# Variants of an antibody Fv against a bacterial heme-binding protein

The starting design is an antibody Fv modelled with loops from its heavy chain (HC) and light chain (LC) resting against a bacterial heme-binding protein.

Target: MKTRPMLTLDDCRRISAAAEAEAKRNNWNVCIAILDDGGHLLHLARMDGASPANARIAVEKGRTAAESRRSSAVWEERIKAGRNSMLGMPGITPVQGGLPVIVEGICVGGVGVSGVQSHEDEQIAAAGIKVLG

Starting design: VH: QVQLVQSGAEVKKPGASVKVSCKASGYTYKNYLMNWMRQAPGQGLEWMGWISIATGRTTYADKFQGRVTFTLDTSISTAYMELSRLRSDDTAVYYCARVDLELPVPGLVLSIWGQGTLVTVSS VL: DVVMTQSPLSLPVTLGQPASISCRSSQSLDEGIIPPPLHWYLQKPGQSPQLLIYLADSRFSGVPDRFSGSGSGTDFTLKISRVEAEDVGVYYCMQDLGLRGTFGQGTKLEIK

Computed backbone of the complex, before any changes:
Amino acid sequence: MKTRPMLTLDDCRRISAAAEAEAKRNNWNVCIAILDDGGHLLHLARMDGASPANARIAVEKGRTAAESRRSSAVWEERIKAGRNSMLGMPGITPVQGGLPVIVEGICVGGVGVSGVQSHEDEQIAAAGIKVLG
Amino acid sequence: QVQLVQSGAEVKKPGASVKVSCKASGYTYKNYLMNWMRQAPGQGLEWMGWISIATGRTTYADKFQGRVTFTLDTSISTAYMELSRLRSDDTAVYYCARVDLELPVPGLVLSIWGQGTLVTVSS
Amino acid sequence: DVVMTQSPLSLPVTLGQPASISCRSSQSLDEGIIPPPLHWYLQKPGQSPQLLIYLADSRFSGVPDRFSGSGSGTDFTLKISRVEAEDVGVYYCMQDLGLRGTFGQGTKLEIK
Repeated sequence: MKTRPMLTLDDCRRISAAAEAEAKRNNWNVCIAILDDGGHLLHLARMDGASPANARIAVEKGRTAAESRRSSAVWEERIKAGRNSMLGMPGITPVQGGLPVIVEGICVGGVGVSGVQSHEDEQIAAAGIKVLG
Repeated sequence: QVQLVQSGAEVKKPGASVKVSCKASGYTYKNYLMNWMRQAPGQGLEWMGWISIATGRTTYADKFQGRVTFTLDTSISTAYMELSRLRSDDTAVYYCARVDLELPVPGLVLSIWGQGTLVTVSS
Repeated sequence: DVVMTQSPLSLPVTLGQPASISCRSSQSLDEGIIPPPLHWYLQKPGQSPQLLIYLADSRFSGVPDRFSGSGSGTDFTLKISRVEAEDVGVYYCMQDLGLRGTFGQGTKLEIK
């Protein structure tokens, strides 16, 4: 059997707090989801003023990044470029705002954010992940 | 804007050891692997292995197993590669390299490289 | 270890013309939905290598769009749509399955 790093709840709380701080600094209200490496939910924060729909969307963006090991923006860009067959891929939410969490070259999870523009959602996710470094 | 600055060129005799340093400056992210490569004159790149900055775990390419040792001095943000029992065919430029934090992808995607350290082994 | 074989090893190209470099692995690099762990580097004369393409087809930040990567399985290609003088150097592919790297032999691109 191999061993690997994994996110703890304390890691998730640290990520979520840093992401929330970035959102607050910009007066953004978002949902922040943290998923394990298999795409299962570990932690969700819904800021006051965030739309309820963004909770589920944040989870799906983060799941996409965790399972594919890539930013969810990659899938959005490929669809924009005409690669529409990707719409049929199971488990892919092709909307920017999800980032994989990479530790020592290994994907240990994902962070998804929803509530503002897609590139701003991704900015928040990136700010959260940086706390692990 | 992380930079990797390596120690200066070295001249060694066969049978000796060499220790090359690689110091990270600027922004420092600790959850990454420091990779080591070498390139003999006129030849291609060879991967030598990596060390985890966070844990000190190492992996060595089979060719170098038993002769190379990677270590860390975290107090000065420096990684070391030591190669023992040097031979003339160990003459090469030695590089350290790592992943950039702003590129969140799996694997050994080496976006940041040191300037290289020439090690010359001659009698 | 996975062996990486590049072709050609020497590539003279006329300025403004396209160039293509092939890289073949001794075993498949496919990992399903996960992108193939195949990367391309350029080493310009007298410089350290620099990353061009990662995960087969993703262009690294600051790399001109005339560079593109493609491939799957055992066969990968780097293309330059219009070669410029600054593109001179040695191109390397690298795989990293299991967090263990191997480089191809290199392809020396020259302006003829």

All structures, and all gains, losses and ties in binding, are computational estimates rather than measurements. Numbering is sequential along each chain and follows no antibody scheme.

HC Asn31, Leu33, Ser52 and Arg57 gather around Glu104 in a target loop, while HC Gly107 and LC Leu99 meet the adjacent target Gly105. Light-chain CDR-L1 lies across a patch that includes target Arg69, Arg70 and Met89.

## 1. LC p.Ser58Thr and p.Leu99Lys

According to the prediction, LC p.Ser58Thr with p.Leu99Lys makes the binder worse at holding the target. Originally, LC Ser58 in CDR-L2 has no stable contact, while LC Leu99 in CDR-L3 rests against target Gly105 and Ile106. Losing that leucine is the likelier cause, but the mutations are not separated and the candidate cannot be placed reliably. The starting design remains the current lead.

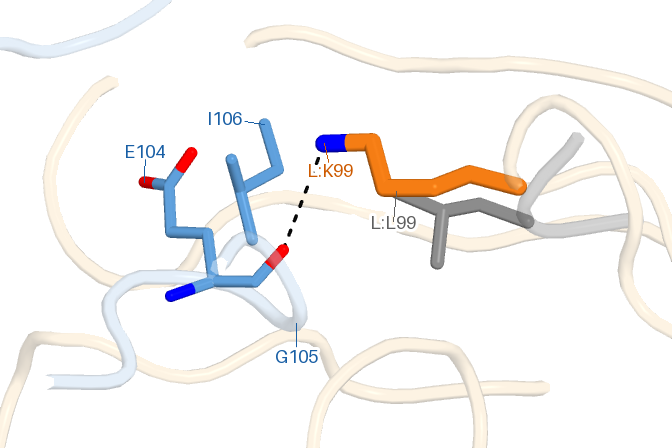
LC p.Leu99Lys, with the old side chain gray, the new one orange, and target Glu104, Gly105 and Ile106 blue. In every panel, a dashed line is a polar contact in that particular model; the text follows the consensus of the predictions, so the two can differ.

## 2. HC p.Asn31Gly and p.Pro106Gly

Carrying HC p.Asn31Gly and p.Pro106Gly, the binder is predicted to bind far less readily. HC Asn31 in CDR-H1 originally touches target Val103 and hydrogen-bonds to the backbones of Glu104 and Leu132. HC Pro106 in CDR-H3 lies against target Arg69 and Ile102. The new pose is uncertain, but glycines may both remove packing and loosen the loops. Neither is kept.

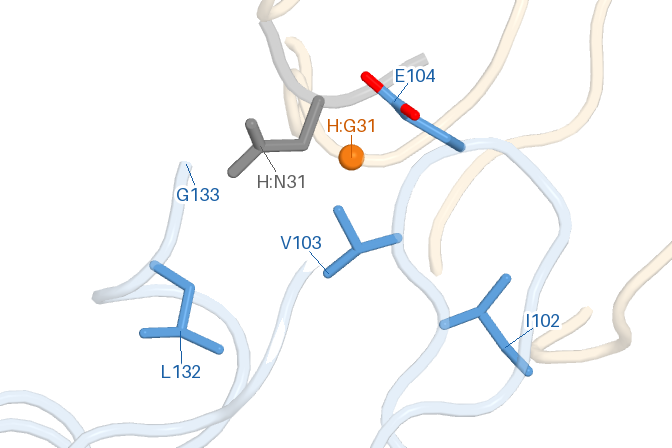
HC p.Asn31Gly beside target Val103, Glu104 and Leu132.

## 3. HC p.Arg57Glu and p.Gly107Arg

Together, HC p.Arg57Glu and p.Gly107Arg are strongly unfavorable for predicted binding and are dropped. No dependable pose emerges, so any explanation rests on the old contacts. HC Arg57 in CDR-H2 forms a salt bridge with target Glu104, which glutamate would probably repel. HC Gly107 in CDR-H3 bonds backbone to backbone with target Gly105, where arginine may not fit.

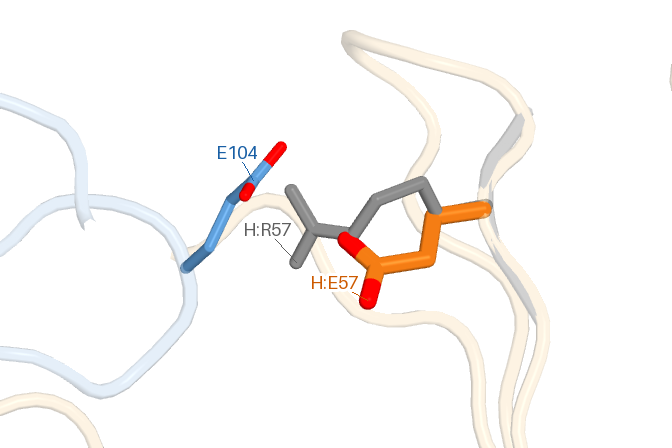
HC p.Arg57Glu, overlaid on the earlier design's pose, near target Glu104.

## 4. HC p.Pro104Asn

Relative to the current lead, HC p.Pro104Asn is predicted to bind better. The CDR-H3 proline only grazes target Leu99, Pro100 and Ile102, whereas asparagine settles against Pro100. HC Lys30 also gains a backbone hydrogen bond with target Gly133. Releasing proline's backbone constraint may help the loop seat itself. This candidate becomes the current lead.

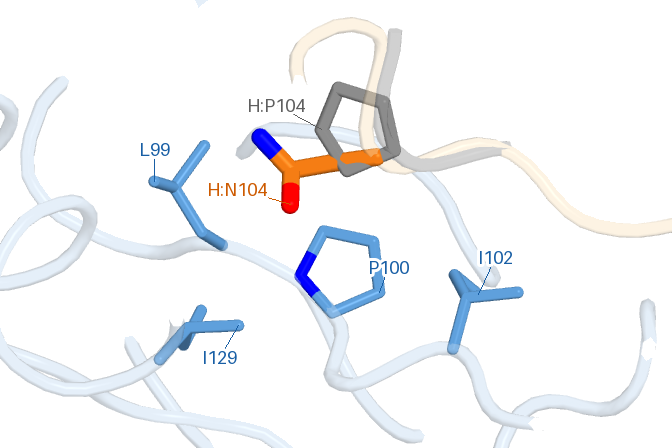
HC p.Pro104Asn with target Leu99, Pro100, Ile102 and Ile129.

## 5. HC p.Thr55Lys

With HC p.Thr55Lys, computed binding comes out stronger than for the current lead. Both side chains at this CDR-H2 position merely brush target Glu104, so the contacts do not explain the gain. Longer-range attraction between lysine and that glutamate is one possibility. The mutation is carried forward.

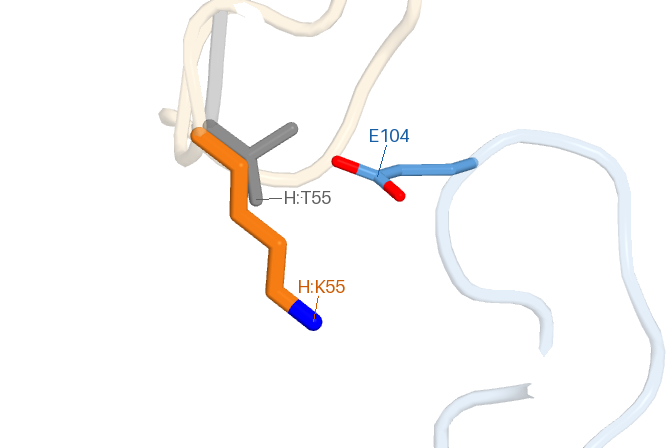
HC p.Thr55Lys near target Glu104.

## 6. HC p.Tyr29Ser and LC p.Ile33Trp

If HC p.Tyr29Ser and LC p.Ile33Trp are introduced, binding is expected to stay about the same. In CDR-H1, serine preserves tyrosine's contact with target Gly133. In CDR-L1, tryptophan retains target Ser68, Trp75 and Met89 and adds Glu67 and Ile92. HC Asn31 meanwhile loses its packing and backbone bond with target Gly133, so gains and losses may cancel. Neither mutation is retained.

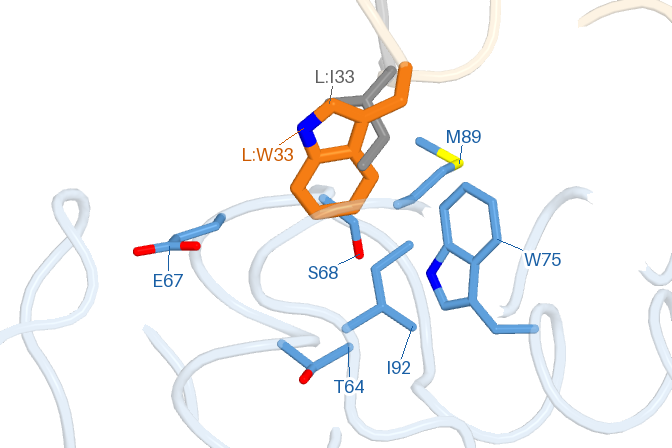
LC p.Ile33Trp among target Glu67, Ser68, Trp75, Met89 and Ile92.

## 7. HC p.Asn104Phe and p.Pro106Glu

The prediction is that HC p.Asn104Phe with p.Pro106Glu makes the binder better at holding the target. Where asparagine meets only target Pro100, phenylalanine covers a hydrophobic patch of Leu99, Pro100, Ala126 and Ile129.

At HC position 106, glutamate keeps proline's contact with target Arg69 and exchanges Ile102 for Ile106 and Cys107. It also forms a salt bridge with target Arg69 and a hydrogen bond to the Cys107 backbone. HC Asn31 loses its backbone bond with target Gly133. Either CDR-H3 mutation could supply the gain, and both enter the current lead.

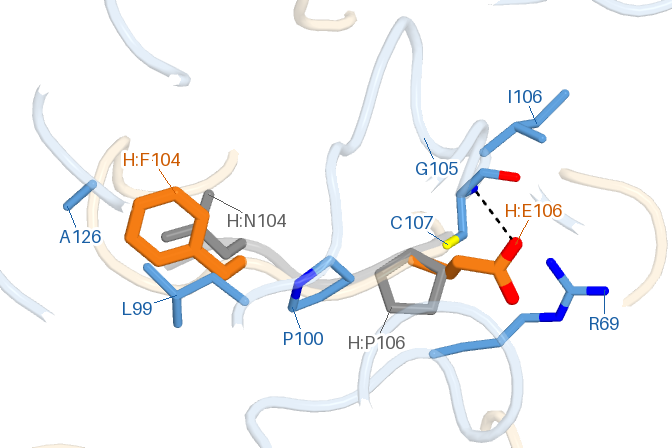
HC p.Asn104Phe and p.Pro106Glu with target Arg69, Leu99, Pro100, Ile106, Cys107 and Ala126.

## 8. HC p.Ala54Ile

Bearing HC p.Ala54Ile, the binder is modelled to bind as before. The CDR-H2 alanine skims target Glu104 and isoleucine makes no lasting contact, suggesting a peripheral position. Alanine stays.

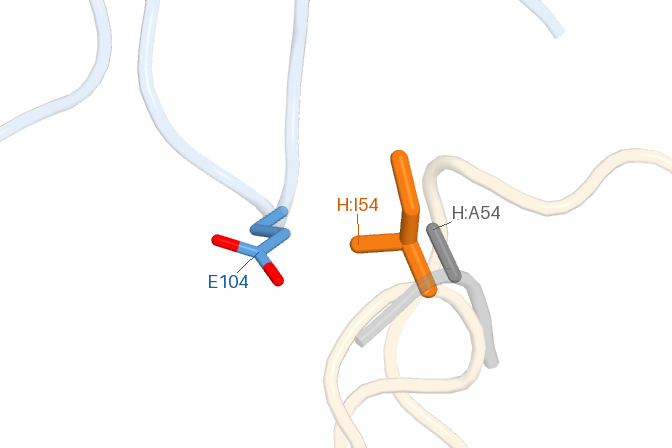
HC p.Ala54Ile near target Glu104.

## 9. HC p.Phe104Tyr

HC p.Phe104Tyr is neutral for predicted binding. Tyrosine holds target Leu99 and Pro100 but gives up Ala126 and Ile129, and HC Glu102 loses a salt bridge with target Lys130. An aromatic ring over part of the patch may be enough. The current lead keeps phenylalanine.

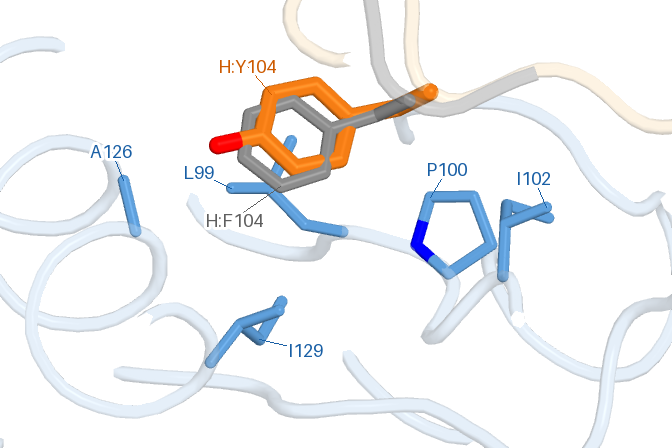
HC p.Phe104Tyr with target Leu99, Pro100, Ala126 and Ile129.

## 10. HC p.Leu101Tyr

Compared with the current lead, HC p.Leu101Tyr is expected to bind about the same. The CDR-H3 leucine has no consistent partner, whereas tyrosine reaches target Lys130. HC Tyr29 also gains a hydrogen bond to the target Ile102 backbone. These additions bring no evident benefit, and the mutation is set aside.

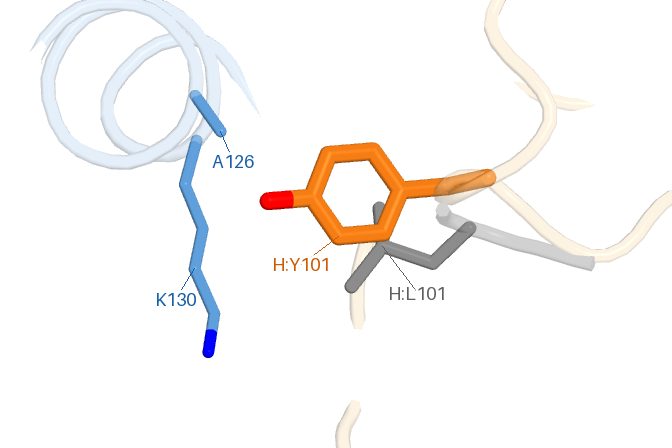
HC p.Leu101Tyr beside target Ala126 and Lys130.

## 11. HC p.Leu33Met

With HC p.Leu33Met, modelled binding comes out about equal to that of the current lead. The CDR-H1 leucine lies against target Glu104. Methionine does too and extends to Gly105, while LC Ile33 picks up target Ser68. Another nonpolar side chain of similar size appears acceptable, though leucine is retained.

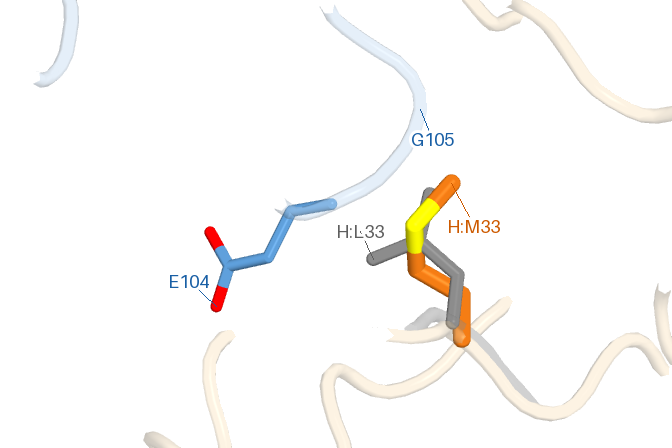
HC p.Leu33Met with target Glu104 and Gly105.

## 12. HC p.Leu33Gln

If HC p.Leu33Gln is introduced, binding is predicted to weaken. Glutamine keeps the packing against target Glu104 and adds a hydrogen bond to its backbone. Since methionine is tolerated, polarity is a plausible cause: the new bond may not repay the cost of stripping water from the amide. The current lead is unchanged.

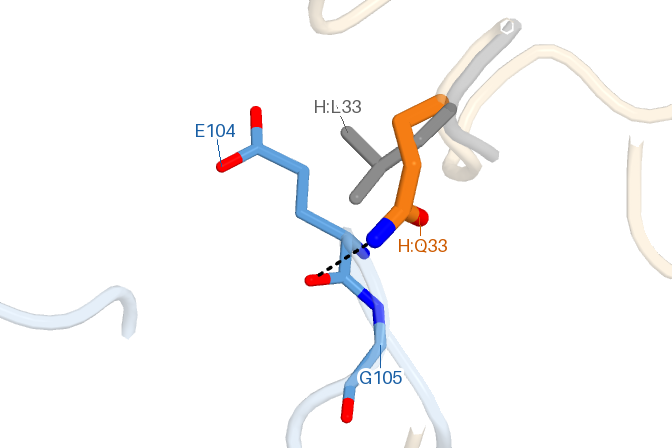
HC p.Leu33Gln beside target Glu104 and Gly105.

## 13. LC p.Leu99Val

By the prediction, LC p.Leu99Val leaves the binder worse at holding the target. Valine scarcely reaches target Gly105 and Ile106, which leucine presses against, and HC Asn31 loses its backbone bond with target Glu104. The site seems to require length as well as hydrophobicity, and leucine stays.

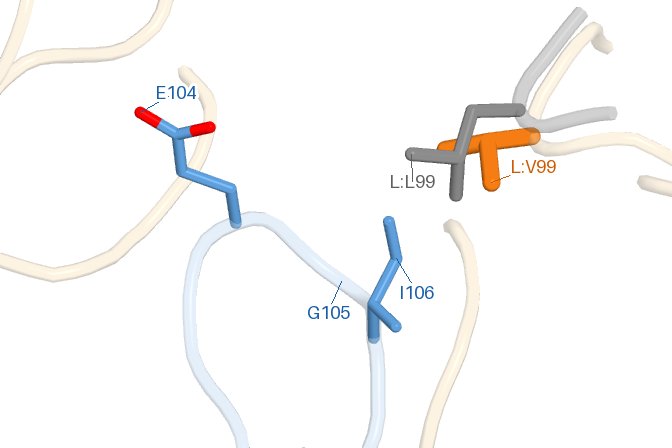
LC p.Leu99Val with target Glu104, Gly105 and Ile106.

## 14. HC p.Leu33Tyr

With HC p.Leu33Tyr in place, the binder is expected to bind less readily. Like glutamine, tyrosine keeps the contact with target Glu104 and hydrogen-bonds to its backbone. HC Tyr29 and Tyr32 gain contacts with target Ile102, and HC Asn31 gains a backbone bond with target Gly105. However, LC Leu99 loses its packing against that glycine, so the bulky, polar-tipped ring may disturb the fit. The mutation is not kept.

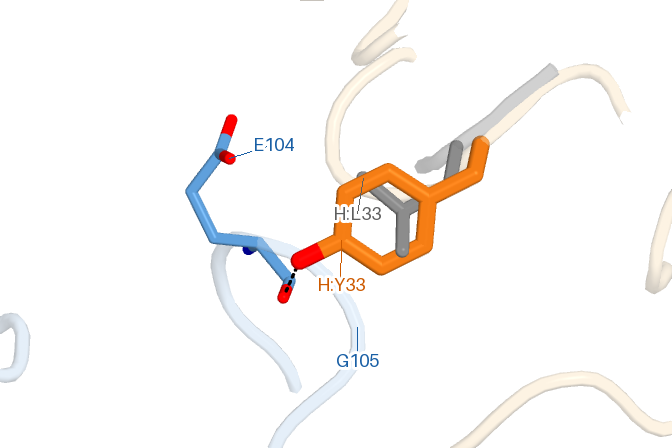
HC p.Leu33Tyr near target Glu104 and Gly105.

## 15. HC p.Lys30His and LC p.Ile33Leu

The pairing of HC p.Lys30His and LC p.Ile33Leu is neutral for computed binding. In CDR-H1, lysine rests on target Gly133, while histidine only skirts Leu132 and Gly133. The LC leucine preserves isoleucine's contact with target Met89. Both positions appear tolerant, although they are changed together here, and neither mutation is adopted.

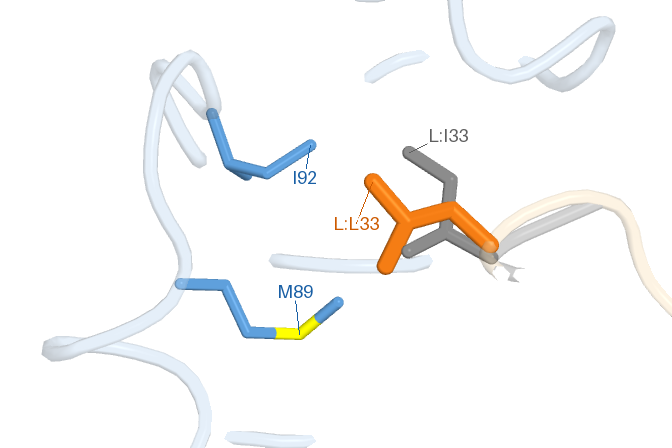
LC p.Ile33Leu beside target Met89 and Ile92.

## 16. HC p.Glu106Ile

Relative to the current lead, HC p.Glu106Ile is predicted to bind about equally well. Isoleucine still touches target Arg69 and Cys107 but lacks glutamate's salt bridge, hydrogen bond and contact with target Ile106. LC Leu55 also parts from target Arg70, while HC Lys30 and Asn31 gain hydrogen bonds to target Gly133. The charge seems dispensable, perhaps because these new bonds compensate. Glutamate is retained.

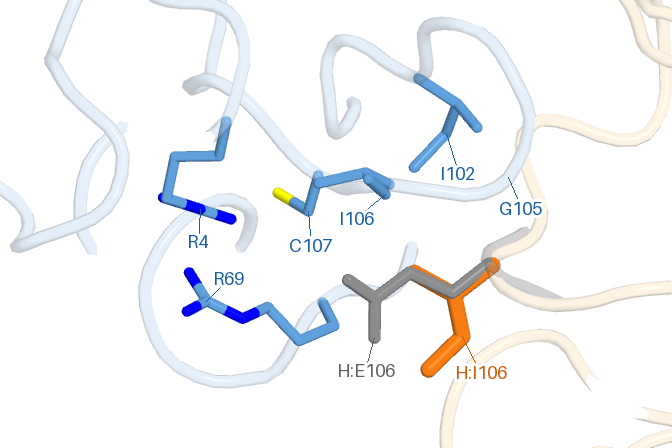
HC p.Glu106Ile among target Arg69, Ile102, Ile106 and Cys107.

## 17. LC p.Leu99Asp

With LC p.Leu99Asp, predicted binding comes out far weaker than for the current lead. Leucine's packing against target Gly105 and Ile106 disappears, and aspartate finds no stable partner. A short, charged side chain probably suits this nonpolar spot poorly, and nearby target Glu104 may repel it. The mutation is dropped.

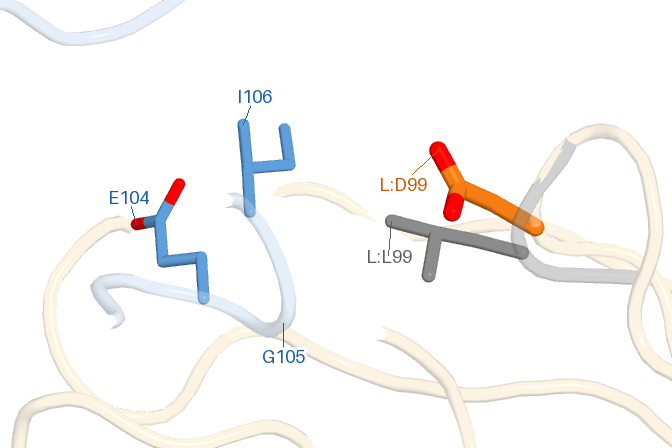
LC p.Leu99Asp with target Glu104, Gly105 and Ile106.

## The final design and what the target favors

Candidate 7 is the best overall, differing from the start by HC p.Thr55Lys, p.Pro104Phe and p.Pro106Glu. It is predicted to bind far better than the starting design, with moderate confidence in the modelled interface.

Final design: VH: QVQLVQSGAEVKKPGASVKVSCKASGYTYKNYLMNWMRQAPGQGLEWMGWISIAKGRTTYADKFQGRVTFTLDTSISTAYMELSRLRSDDTAVYYCARVDLELFVEGLVLSIWGQGTLVTVSS VL: DVVMTQSPLSLPVTLGQPASISCRSSQSLDEGIIPPPLHWYLQKPGQSPQLLIYLADSRFSGVPDRFSGSGSGTDFTLKISRVEAEDVGVYYCMQDLGLRGTFGQGTKLEIK

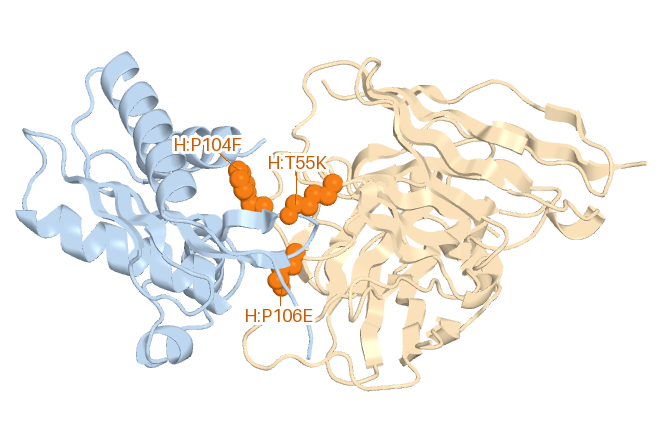
The final complex, with the target pale blue, the binder pale orange and side chains that differ from the start as orange spheres.

The predictions favor a close fit around target Glu104, Gly105 and Ile106. This comes from leucine at LC 99, leucine or methionine at HC 33, and hydrogen bonds from HC Asn31, Ser52 and Gly107. HC Arg57 supplies a salt bridge, with HC Lys55 adding positive charge nearby.

In CDR-H3, they favor phenylalanine or tyrosine at HC 104 over target Leu99 and Pro100, combined with glutamate or isoleucine at HC 106 against target Arg69 and Cys107. Extra bulk at HC 54 or 101 offers no predicted advantage.

They disfavor shorter or charged residues at LC 99, and glutamine or tyrosine at HC 33 despite the added hydrogen bonds. On the evidence of paired mutations only, they also argue against glycines at HC 31 and 106, and against glutamate at HC 57 with arginine at HC 107.